Changing a minibinder against bacterial hypoxanthine phosphoribosyltransferase

The starting design is a 63-residue minibinder that lays two helices across a mostly helical patch of its target, bacterial hypoxanthine phosphoribosyltransferase. All structures and outcomes here are computed, and none has been measured in an experiment.

Target sequence: MPILRSEPLITELEIKVRLGQMVLDLARDLRGKELTVVGILRGSFMFTADLVRQLYINDIHPLIDFIFVTSYDGTESTGEMRLLKDMSLDVRGRYVLIVDDILDTGRTLQFAKDYISQRGAAQINTCVLLDKPSRRIADVQADFVGFTIDDVFVVGYGLDFNGRYRDLPYLGVLKEE

Starting design: MSSSGSLSSAERRRRRRIARMIVDLGEEIYNVVASKIENGEELSDADYRAVKTLADFVAQFLQ

This is the structural model for those sequences.
């Protein structure tokens, strides 16, 4: 049974401060755009919610939708990706910001970018809370990154292990016994 | 960072909201530090990172 490390990797306060700073940069690029935010469920739900609240503070008012991307074998590193649940909004001609919790192999983010592009988005930018470049397989980078982390197993703030820890207000590390 | 004219009403409201958020974040950091001083604890690396990120946020906001 993996054990949650007692010290947070990234605290709730650190996340709050970083999101405020990060959205100031985002606002510079997004001002005046017909913006739709598309979050990738399930892991990004907390990050997406807090991000759009920060956008509101910056007087940016997007349309908001979600997609649910999964792999056939239950892991993004070993399987083909597919869309389990589609968005309902039309993104044709819109500026789309794709929001995900973590960029590690890049398969999910690449799939989402390709999918949104095929739906006729005028412009696509990508925002991830966490970048774990040591795990990268696909040739993809995020335009906006909250934190770059080492190769550790992260839970919390939307990220889970077998459905657990998703509700932690901070980012923690699970380590093997 | 100065403009040749006055800021719009919308821009003034936006900047006030961001400034309020910066102050509130600074108060949260102060509360963490004050609590640790009261308890005889050292600041963690996370505390230092939060302070640094807030300083960078302030600098960016003032540009």
């Amino acid at each position: 049974m993996p054990i949650l490390r007692s010290e947070p990797l990234i605290t709730e306060l650190e996340i709050k401060v970083r999101l405020g700073q990060m959205v100031l940069d985002l606002a510079r690029d997004l001002r005046g755009k017909e913006l739709t935010v598309v979050g990738i469920l399930r892991g990004s739900f907390m990050f997406t919610a807090d991000l759009v609240r920060q956008l509101y503070i910056n007087d940016i008012h997007p349309l908001i939708d979600f997609i649910f991307v999964t792999s056939y074998d239950g892991t993004e590193s070993t399987g083909e990706m597919r869309l389990l649940k589609d968005m309902s909004l039309d993104v044709r001609g819109r500026y789309v910001l794709i929001v995900d919790d973590i960029l590690d192999t890049g398969r999910t983010l690449q799939f989402a970018k390709d999918y949104i592009s095929q739906r006729g988005a005028a412009q696509i930018n990508t925002c991830v809370l966490l970048d774990k470049p040591s795990r990268r397989i696909a040739d993809v980078q995020a335009d906006f990154v909250g934190f770059t982390i080492d190769d550790v197993f992260v839970v919390g703030y939307g990220l889970d292990f077998n459905g657990r820890y998703r509700d932690l207000p901070y980012l923690g590390v699970l380590k093997e016994e | 960072m100065s403009s040749s004219g006055s800021l719009s009403s919308a821009e003034r409201r936006r900047r006030r909201r961001i400034a309020r958020m910066i102050v509130d974040l600074g108060e949260e950091i102060y509360n963490v530090v004050a609590s640790k001083i009261e308890n005889g604890e050292e600041l963690s690396d996370a505390d230092y990172r939060a302070v640094k990120t807030l300083a960078d946020f302030v600098a960016q906001f003032l540009q």

The binder's first helix runs from Arg14, beside target Asn58 and Asp59, to Glu28 and Ile29, against target Leu13. Its second helix follows the target helix that bears Glu14, Val17 and Leu24. Binder Glu28 and Arg49 form salt bridges with target Lys16 and Glu14, respectively.

Each round changes the binder and compares the variant with the reference, the best design so far. A variant's changes carry forward only if it becomes the reference.

Does changing isoleucine 18 to valine, asparagine 39 to arginine and glutamine 60 to glycine sacrifice predicted binding strength? Yes, and the variant cannot be placed reliably on the target. In the reference, Ile18 rests on target Asn58, Asn39 has no lasting contact, and Gln60 lies against target Leu24 while hydrogen bonding to Asp25. Glycine cannot make that side-chain bond, a possible cause, though the changes are not separated here.

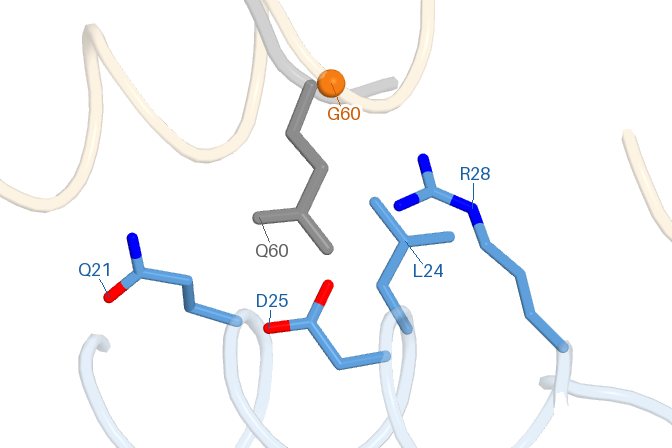
Glutamine 60 to glycine near target Gln21, Leu24 and Asp25, with the old side chain gray, the new one orange and target residues blue. Here and below, any dashes link polar atoms that lie close in one sampled model; some don't hold up in repeat predictions, and the text doesn't count them.

Compare the reference with a variant taking glutamate 28 to arginine, arginine 49 to lysine and aspartate 56 to phenylalanine: which is predicted to bind more tightly? The reference, and the variant's position is uncertain. Arginine at 28 would turn the salt bridge with target Lys16 into a meeting of like charges. Lysine at 49 may not reach both target Glu14 and the Leu9 backbone as arginine does. Asp56 only grazes target Gln21, so it has little contact to lose.

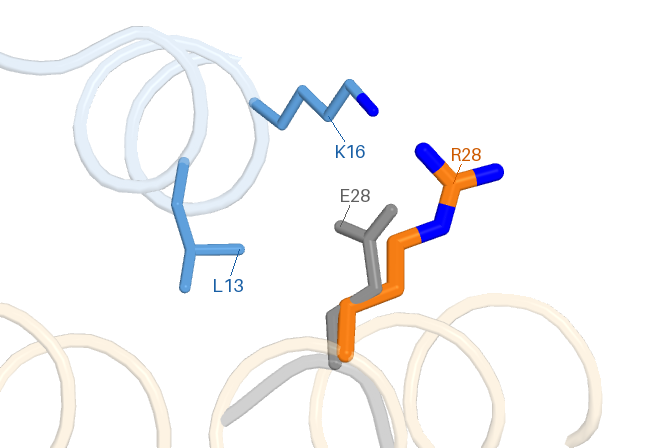
Glutamine-free view aside, glutamate 28 to arginine is shown near target Leu13 and Lys16, with the variant laid onto the earlier design's pose.

Is the alanine 34 to glycine variant a stronger or weaker binder in the model? Much weaker, with no dependable placement. Ala34 makes no steady contact with the target, so contacts do not explain this. Glycine may loosen the first helix, which has to hold the contacting side chains in place.

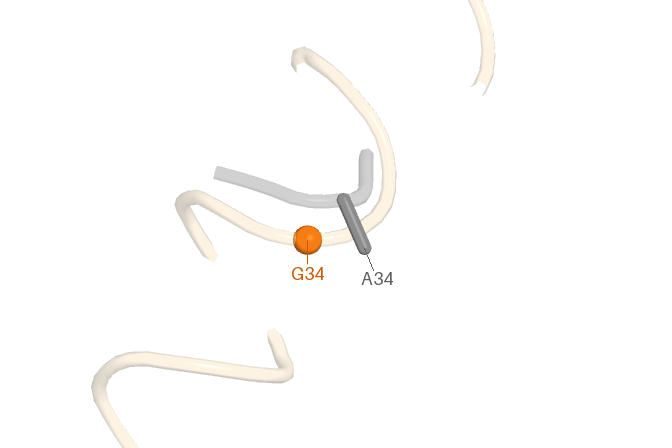
Alanine 34 to glycine, with no target residue close enough to be drawn.

Does changing arginine 14 to histidine, leucine 25 to methionine and aspartate 56 to lysine cost predicted strength? Yes, a great deal, and no clear binding arrangement emerges. Arg14 lies along target Asn58 and Asp59, Leu25 covers target Lys16 and Val17, and Asp56 is peripheral. A histidine ring or a more flexible methionine might fit less snugly, but neither can be singled out.

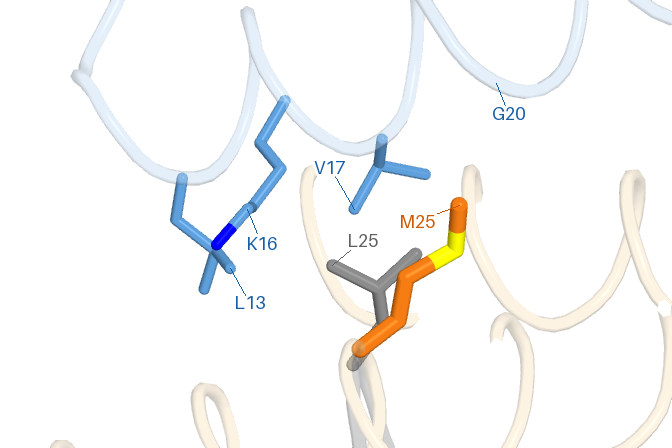
Leucine 25 to methionine near target Leu13, Lys16, Val17 and Gly20.

With glutamate 28 to alanine, alanine 46 to leucine and alanine 50 to glycine, which is expected to bind more tightly, variant or reference? The reference, by far, and the variant is not convincingly docked. Alanine at 28 cannot pair with target Lys16. Ala46 and Ala50 both brush target Glu14, where leucine might crowd the surface and glycine might soften the second helix.

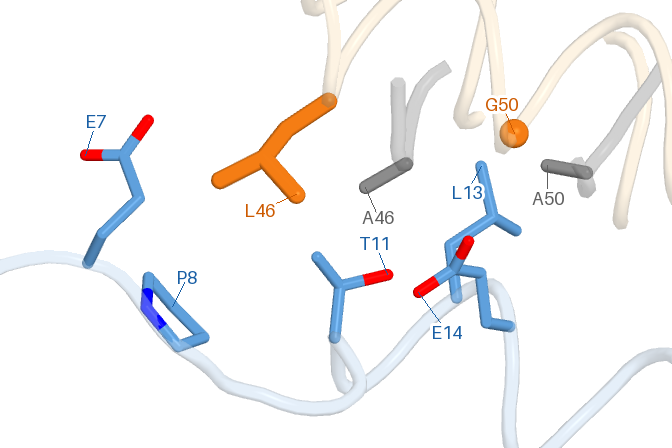
Alanine 46 to leucine and alanine 50 to glycine near target Thr11, Leu13 and Glu14.

Is a variant with isoleucine 18 to valine, alanine 46 to serine and phenylalanine 57 to tyrosine predicted to be stronger or weaker? Much stronger, and it becomes the reference. Where alanine hardly met the target, Ser46 hydrogen bonds to the backbone and side chain of target Thr11 and to Glu14. Tyr57 keeps phenylalanine's seat on target Gly20, Gln21 and Leu24, while Val18 touches target Asn58 more lightly than isoleucine did.

Elsewhere, binder Ala50 settles onto target Glu14 and binder Met21 eases away from target Ile57. The serine's new bonds are an appealing explanation, but the gain belongs to the changes together.

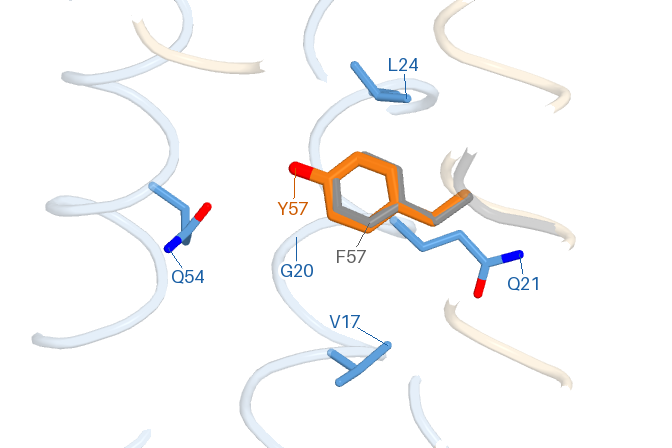
Phenylalanine 57 to tyrosine near target Gly20, Gln21 and Leu24.

Does glutamine 60 to glycine, on its own, sacrifice predicted strength? Yes, heavily. In this reference Gln60 hydrogen bonds to target Gln21 and Asp25, whereas glycine merely skims target Leu24. The long polar side chain appears to fasten this end of the second helix.

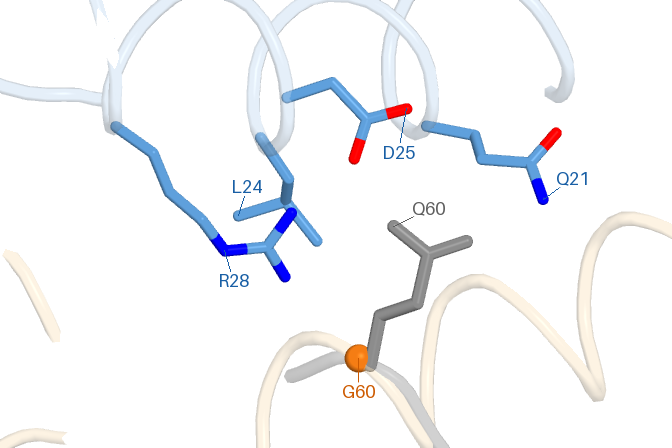
Glutamine 60 to glycine near target Gln21, Leu24, Asp25 and Arg28.

Compare the arginine 14 to phenylalanine variant with the reference: which binds more tightly in the model? The reference, by a wide margin, with the variant's placement left in doubt. Arg14 lies against target Arg31, Asn58 and Asp59. Phenylalanine removes the like charge beside Arg31, but a rigid ring probably suits this polar edge less well than a flexible chain.

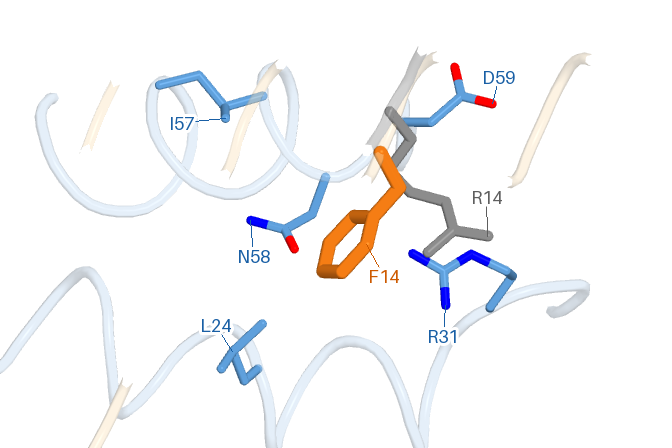
Arginine 14 to phenylalanine near target Arg31, Asn58 and Asp59, with the variant laid onto the earlier design's pose.

Is the serine 44 to threonine variant predicted to be stronger or weaker? Neither; it is about on par, and the reference stays. This loop residue goes from brushing target Glu7 to resting against it. Extra contact at the rim seems to be worth little.

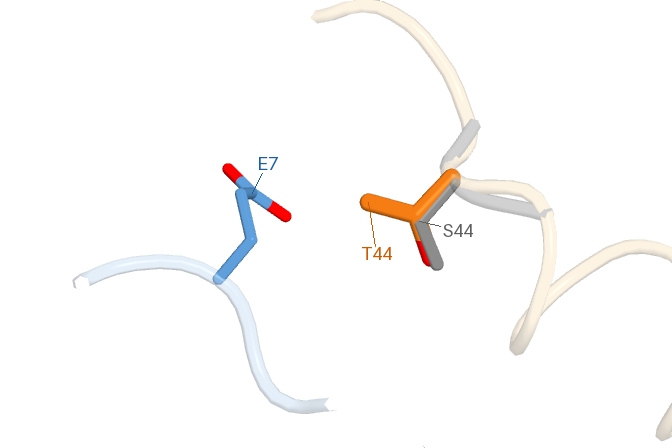
Serine 44 to threonine beside target Glu7.

Does alanine 50 to glutamate give up modelled binding strength? Yes, a large amount, and the variant finds no trustworthy position. Ala50 sits directly against target Glu14. Glutamate would bring bulk and a matching negative charge into that space, and either could push the helix away.

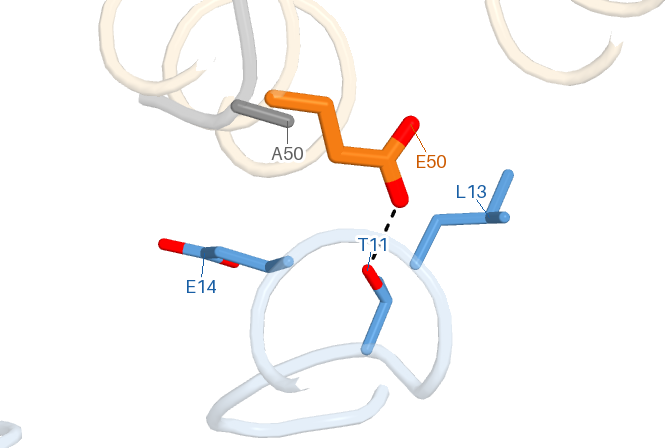
Alanine 50 to glutamate near target Thr11, Leu13 and Glu14.

Between the isoleucine 29 to valine variant and the reference, which is predicted to hold the target more tightly? Neither; they look equivalent, so isoleucine stays. Both branched, nonpolar side chains lean on target Leu13, and the smaller one apparently reaches far enough.

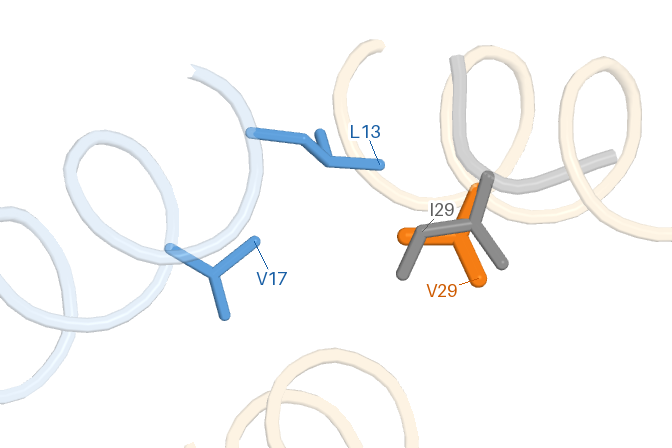
Isoleucine 29 to valine near target Leu13 and Val17.

Is a variant with glutamate 28 to aspartate, leucine 54 to methionine and tyrosine 57 to tryptophan expected to be stronger or weaker? Much weaker, and how it sits is unresolved. Aspartate shortens the reach to target Lys16, methionine reshapes the contact with target Val17, and tryptophan enlarges the ring lying over target Gly20, Gln21 and Leu24. These chemically conservative changes all alter shape at established contacts, and any could be responsible.

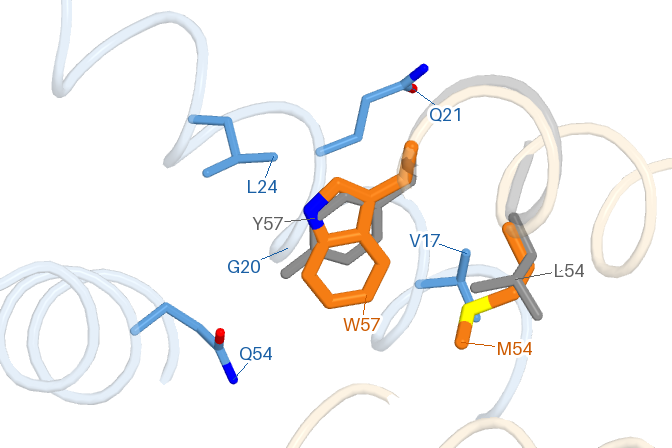
Tyrosine 57 to tryptophan and leucine 54 to methionine near target Val17, Gly20, Gln21 and Leu24.

Does valine 32 to asparagine sacrifice predicted strength? Yes. Both residues only graze target Leu13, and binder Met21 even gains contact with target Gln54, so the contacts leave the loss unexplained. A polar amide may be a poorer neighbor for the nonpolar groups here.

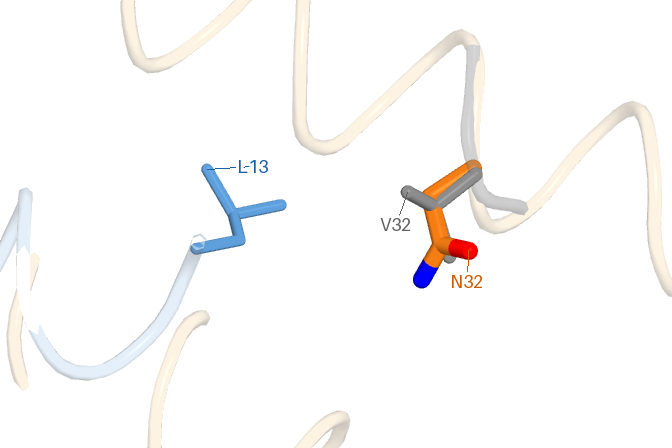
Valine 32 to asparagine beside target Leu13.

Compare the reference with a variant taking arginine 14 to methionine, glutamate 28 to glutamine and aspartate 56 to lysine: which is the tighter predicted binder? The variant, which becomes the reference. Met14 keeps the contact with target Asn58 and Asp59 without putting a positive charge near Arg31. Gln28 stays on target Leu13 and replaces the salt bridge to Lys16 with a hydrogen bond. Lys56, like aspartate, scarcely meets target Gln21. This round alone cannot apportion the gain.

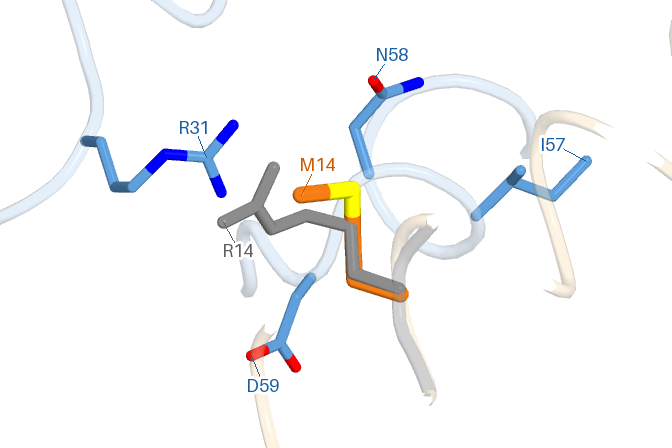
Arginine 14 to methionine near target Arg31, Asn58 and Asp59.

Is the variant taking methionine 14 back to arginine stronger or weaker in the model? Neither; it is roughly level, and methionine stays. Arginine again lies against target Arg31 as well as Asn58 and Asp59, and the like charge has no evident net cost. This suggests that the previous gain owes more to Gln28, Lys56 or both.

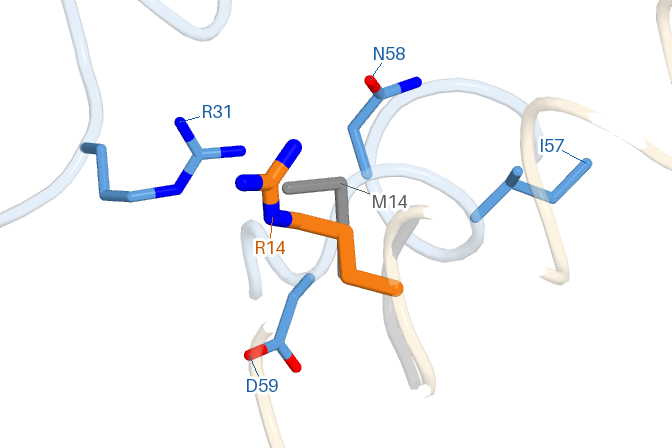
Methionine 14 to arginine near target Arg31, Asn58 and Asp59.

Does methionine 21 to asparagine cost predicted strength? No, strength improves, and this variant becomes the reference. Methionine has only slight contact with target Gln54 and Ile57, while asparagine hydrogen bonds to the first and nestles against the second. Binder Val18 also closes onto target Ile57, and binder Gln60 gains a bond to the target Gln21 backbone. The shorter side chain may let the whole binder seat more closely.

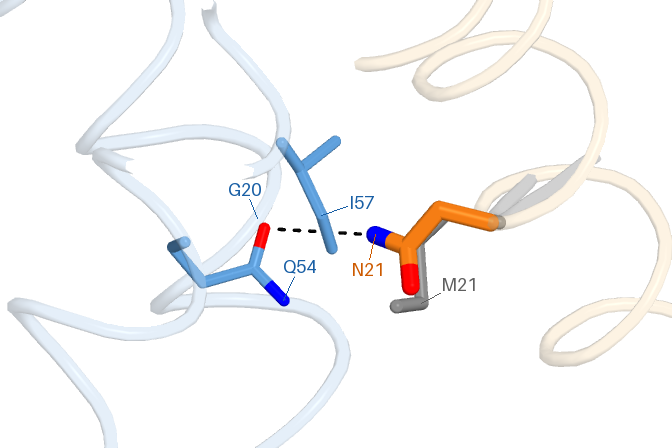
Methionine 21 to asparagine near target Gly20, Gln54 and Ile57.

Which is computed to bind more tightly, the valine 18 to alanine variant or the reference? The reference. Valine presses against target Ile57, which alanine can hardly reach. Binder Arg17 also loses its contact with that residue, and binder Gln60 its bond to the target Gln21 backbone. Valine's modest bulk seems to steady contacts beyond its own.

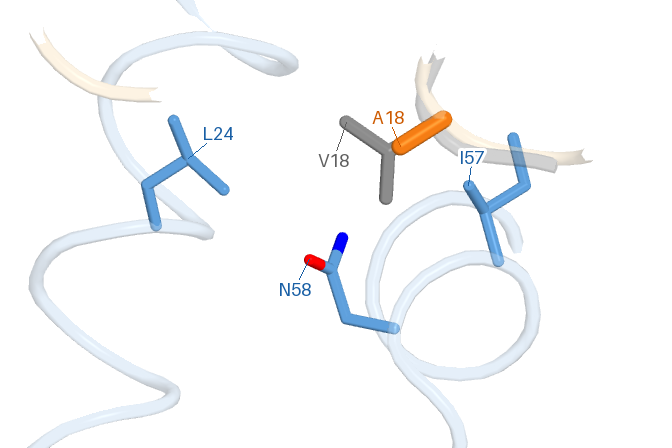
Valine 18 to alanine near target Leu24, Ile57 and Asn58.

Is a variant with alanine 10 to tyrosine, valine 18 to tyrosine and arginine 49 to histidine a stronger or weaker predicted binder? Far weaker, with no credible placement. Ala10 just brushes target Asp59 and Val18 fits against target Ile57, so large rings could crowd either spot. Histidine, short and mostly neutral, is unlikely to replace Arg49's links to target Glu14 and the Leu9 backbone. The causes cannot be separated.

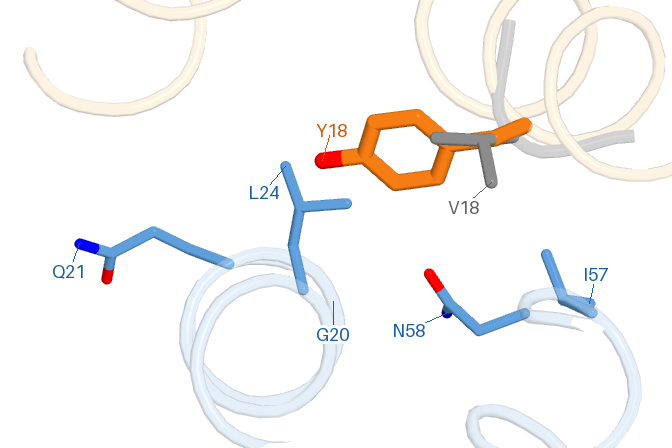
Valine 18 to tyrosine near target Leu24, Ile57 and Asn58, with the variant laid onto the earlier design's pose.

Does serine 46 to arginine sacrifice predicted strength? Yes, greatly. Arginine gains a salt bridge to target Glu7 and a bond to the Pro8 backbone, but gives up serine's hydrogen bonds to target Thr11 and Glu14. Binder Ala50 also loses its contact with target Glu14, binder Gln28 its bond to target Lys16, and binder Arg17 its contact with target Ile57. The long side chain probably shifts the binder out of its close fit.

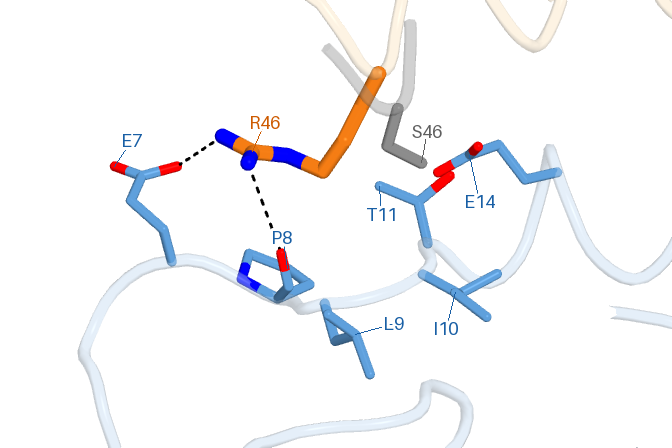
Serine 46 to arginine near target Glu7, Pro8, Thr11 and Glu14.

The best design overall is the reference established by methionine 21 to asparagine. It carries Met14, Val18, Asn21, Gln28, Ser46, Lys56 and Tyr57, and is predicted to bind far better than the start, with a confidently modelled interface.

Final design: MSSSGSLSSAERRMRRRVARNIVDLGEQIYNVVASKIENGEELSDSDYRAVKTLAKYVAQFLQ

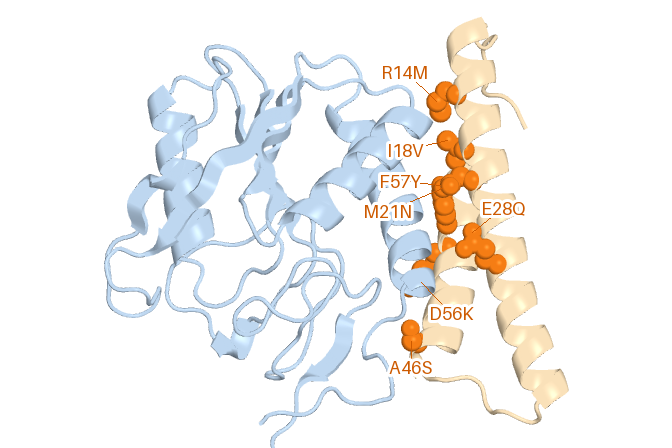
The whole final complex, with the target pale blue, the binder pale orange and the side chains that differ from the start as orange spheres.

For this target, the predictions favor a nonpolar middle held between well-fitted polar contacts. Binder Leu25, Thr53 and Leu54 cover target Val17, and Tyr57 lies over target Gly20, Gln21 and Leu24, though none of these is changed alone. Isoleucine or valine at binder position 29 serves target Leu13, where binder Gln28 also rests while bonding to target Lys16.

Near target Thr11 and Glu14, the favored arrangement is a small hydrogen-bonding serine at binder position 46, a compact alanine at 50 and the salt-bridging Arg49. At the other end, the predictions favor binder Gln60 reaching target Gln21 and Asp25, a short amide at 21 for target Gln54, and valine at 18 for target Ile57. Binder Arg17 adds a salt bridge to target Asp59, and position 14 accepts flexible methionine or arginine.

The predictions disfavor glycine at binder positions 34 and 60, phenylalanine at 14, alanine at 18, asparagine at 32, arginine at 46 and glutamate at 50. Above all, they warn against reaching for a new contact at the rim at the expense of the close fit across the rest of the interface.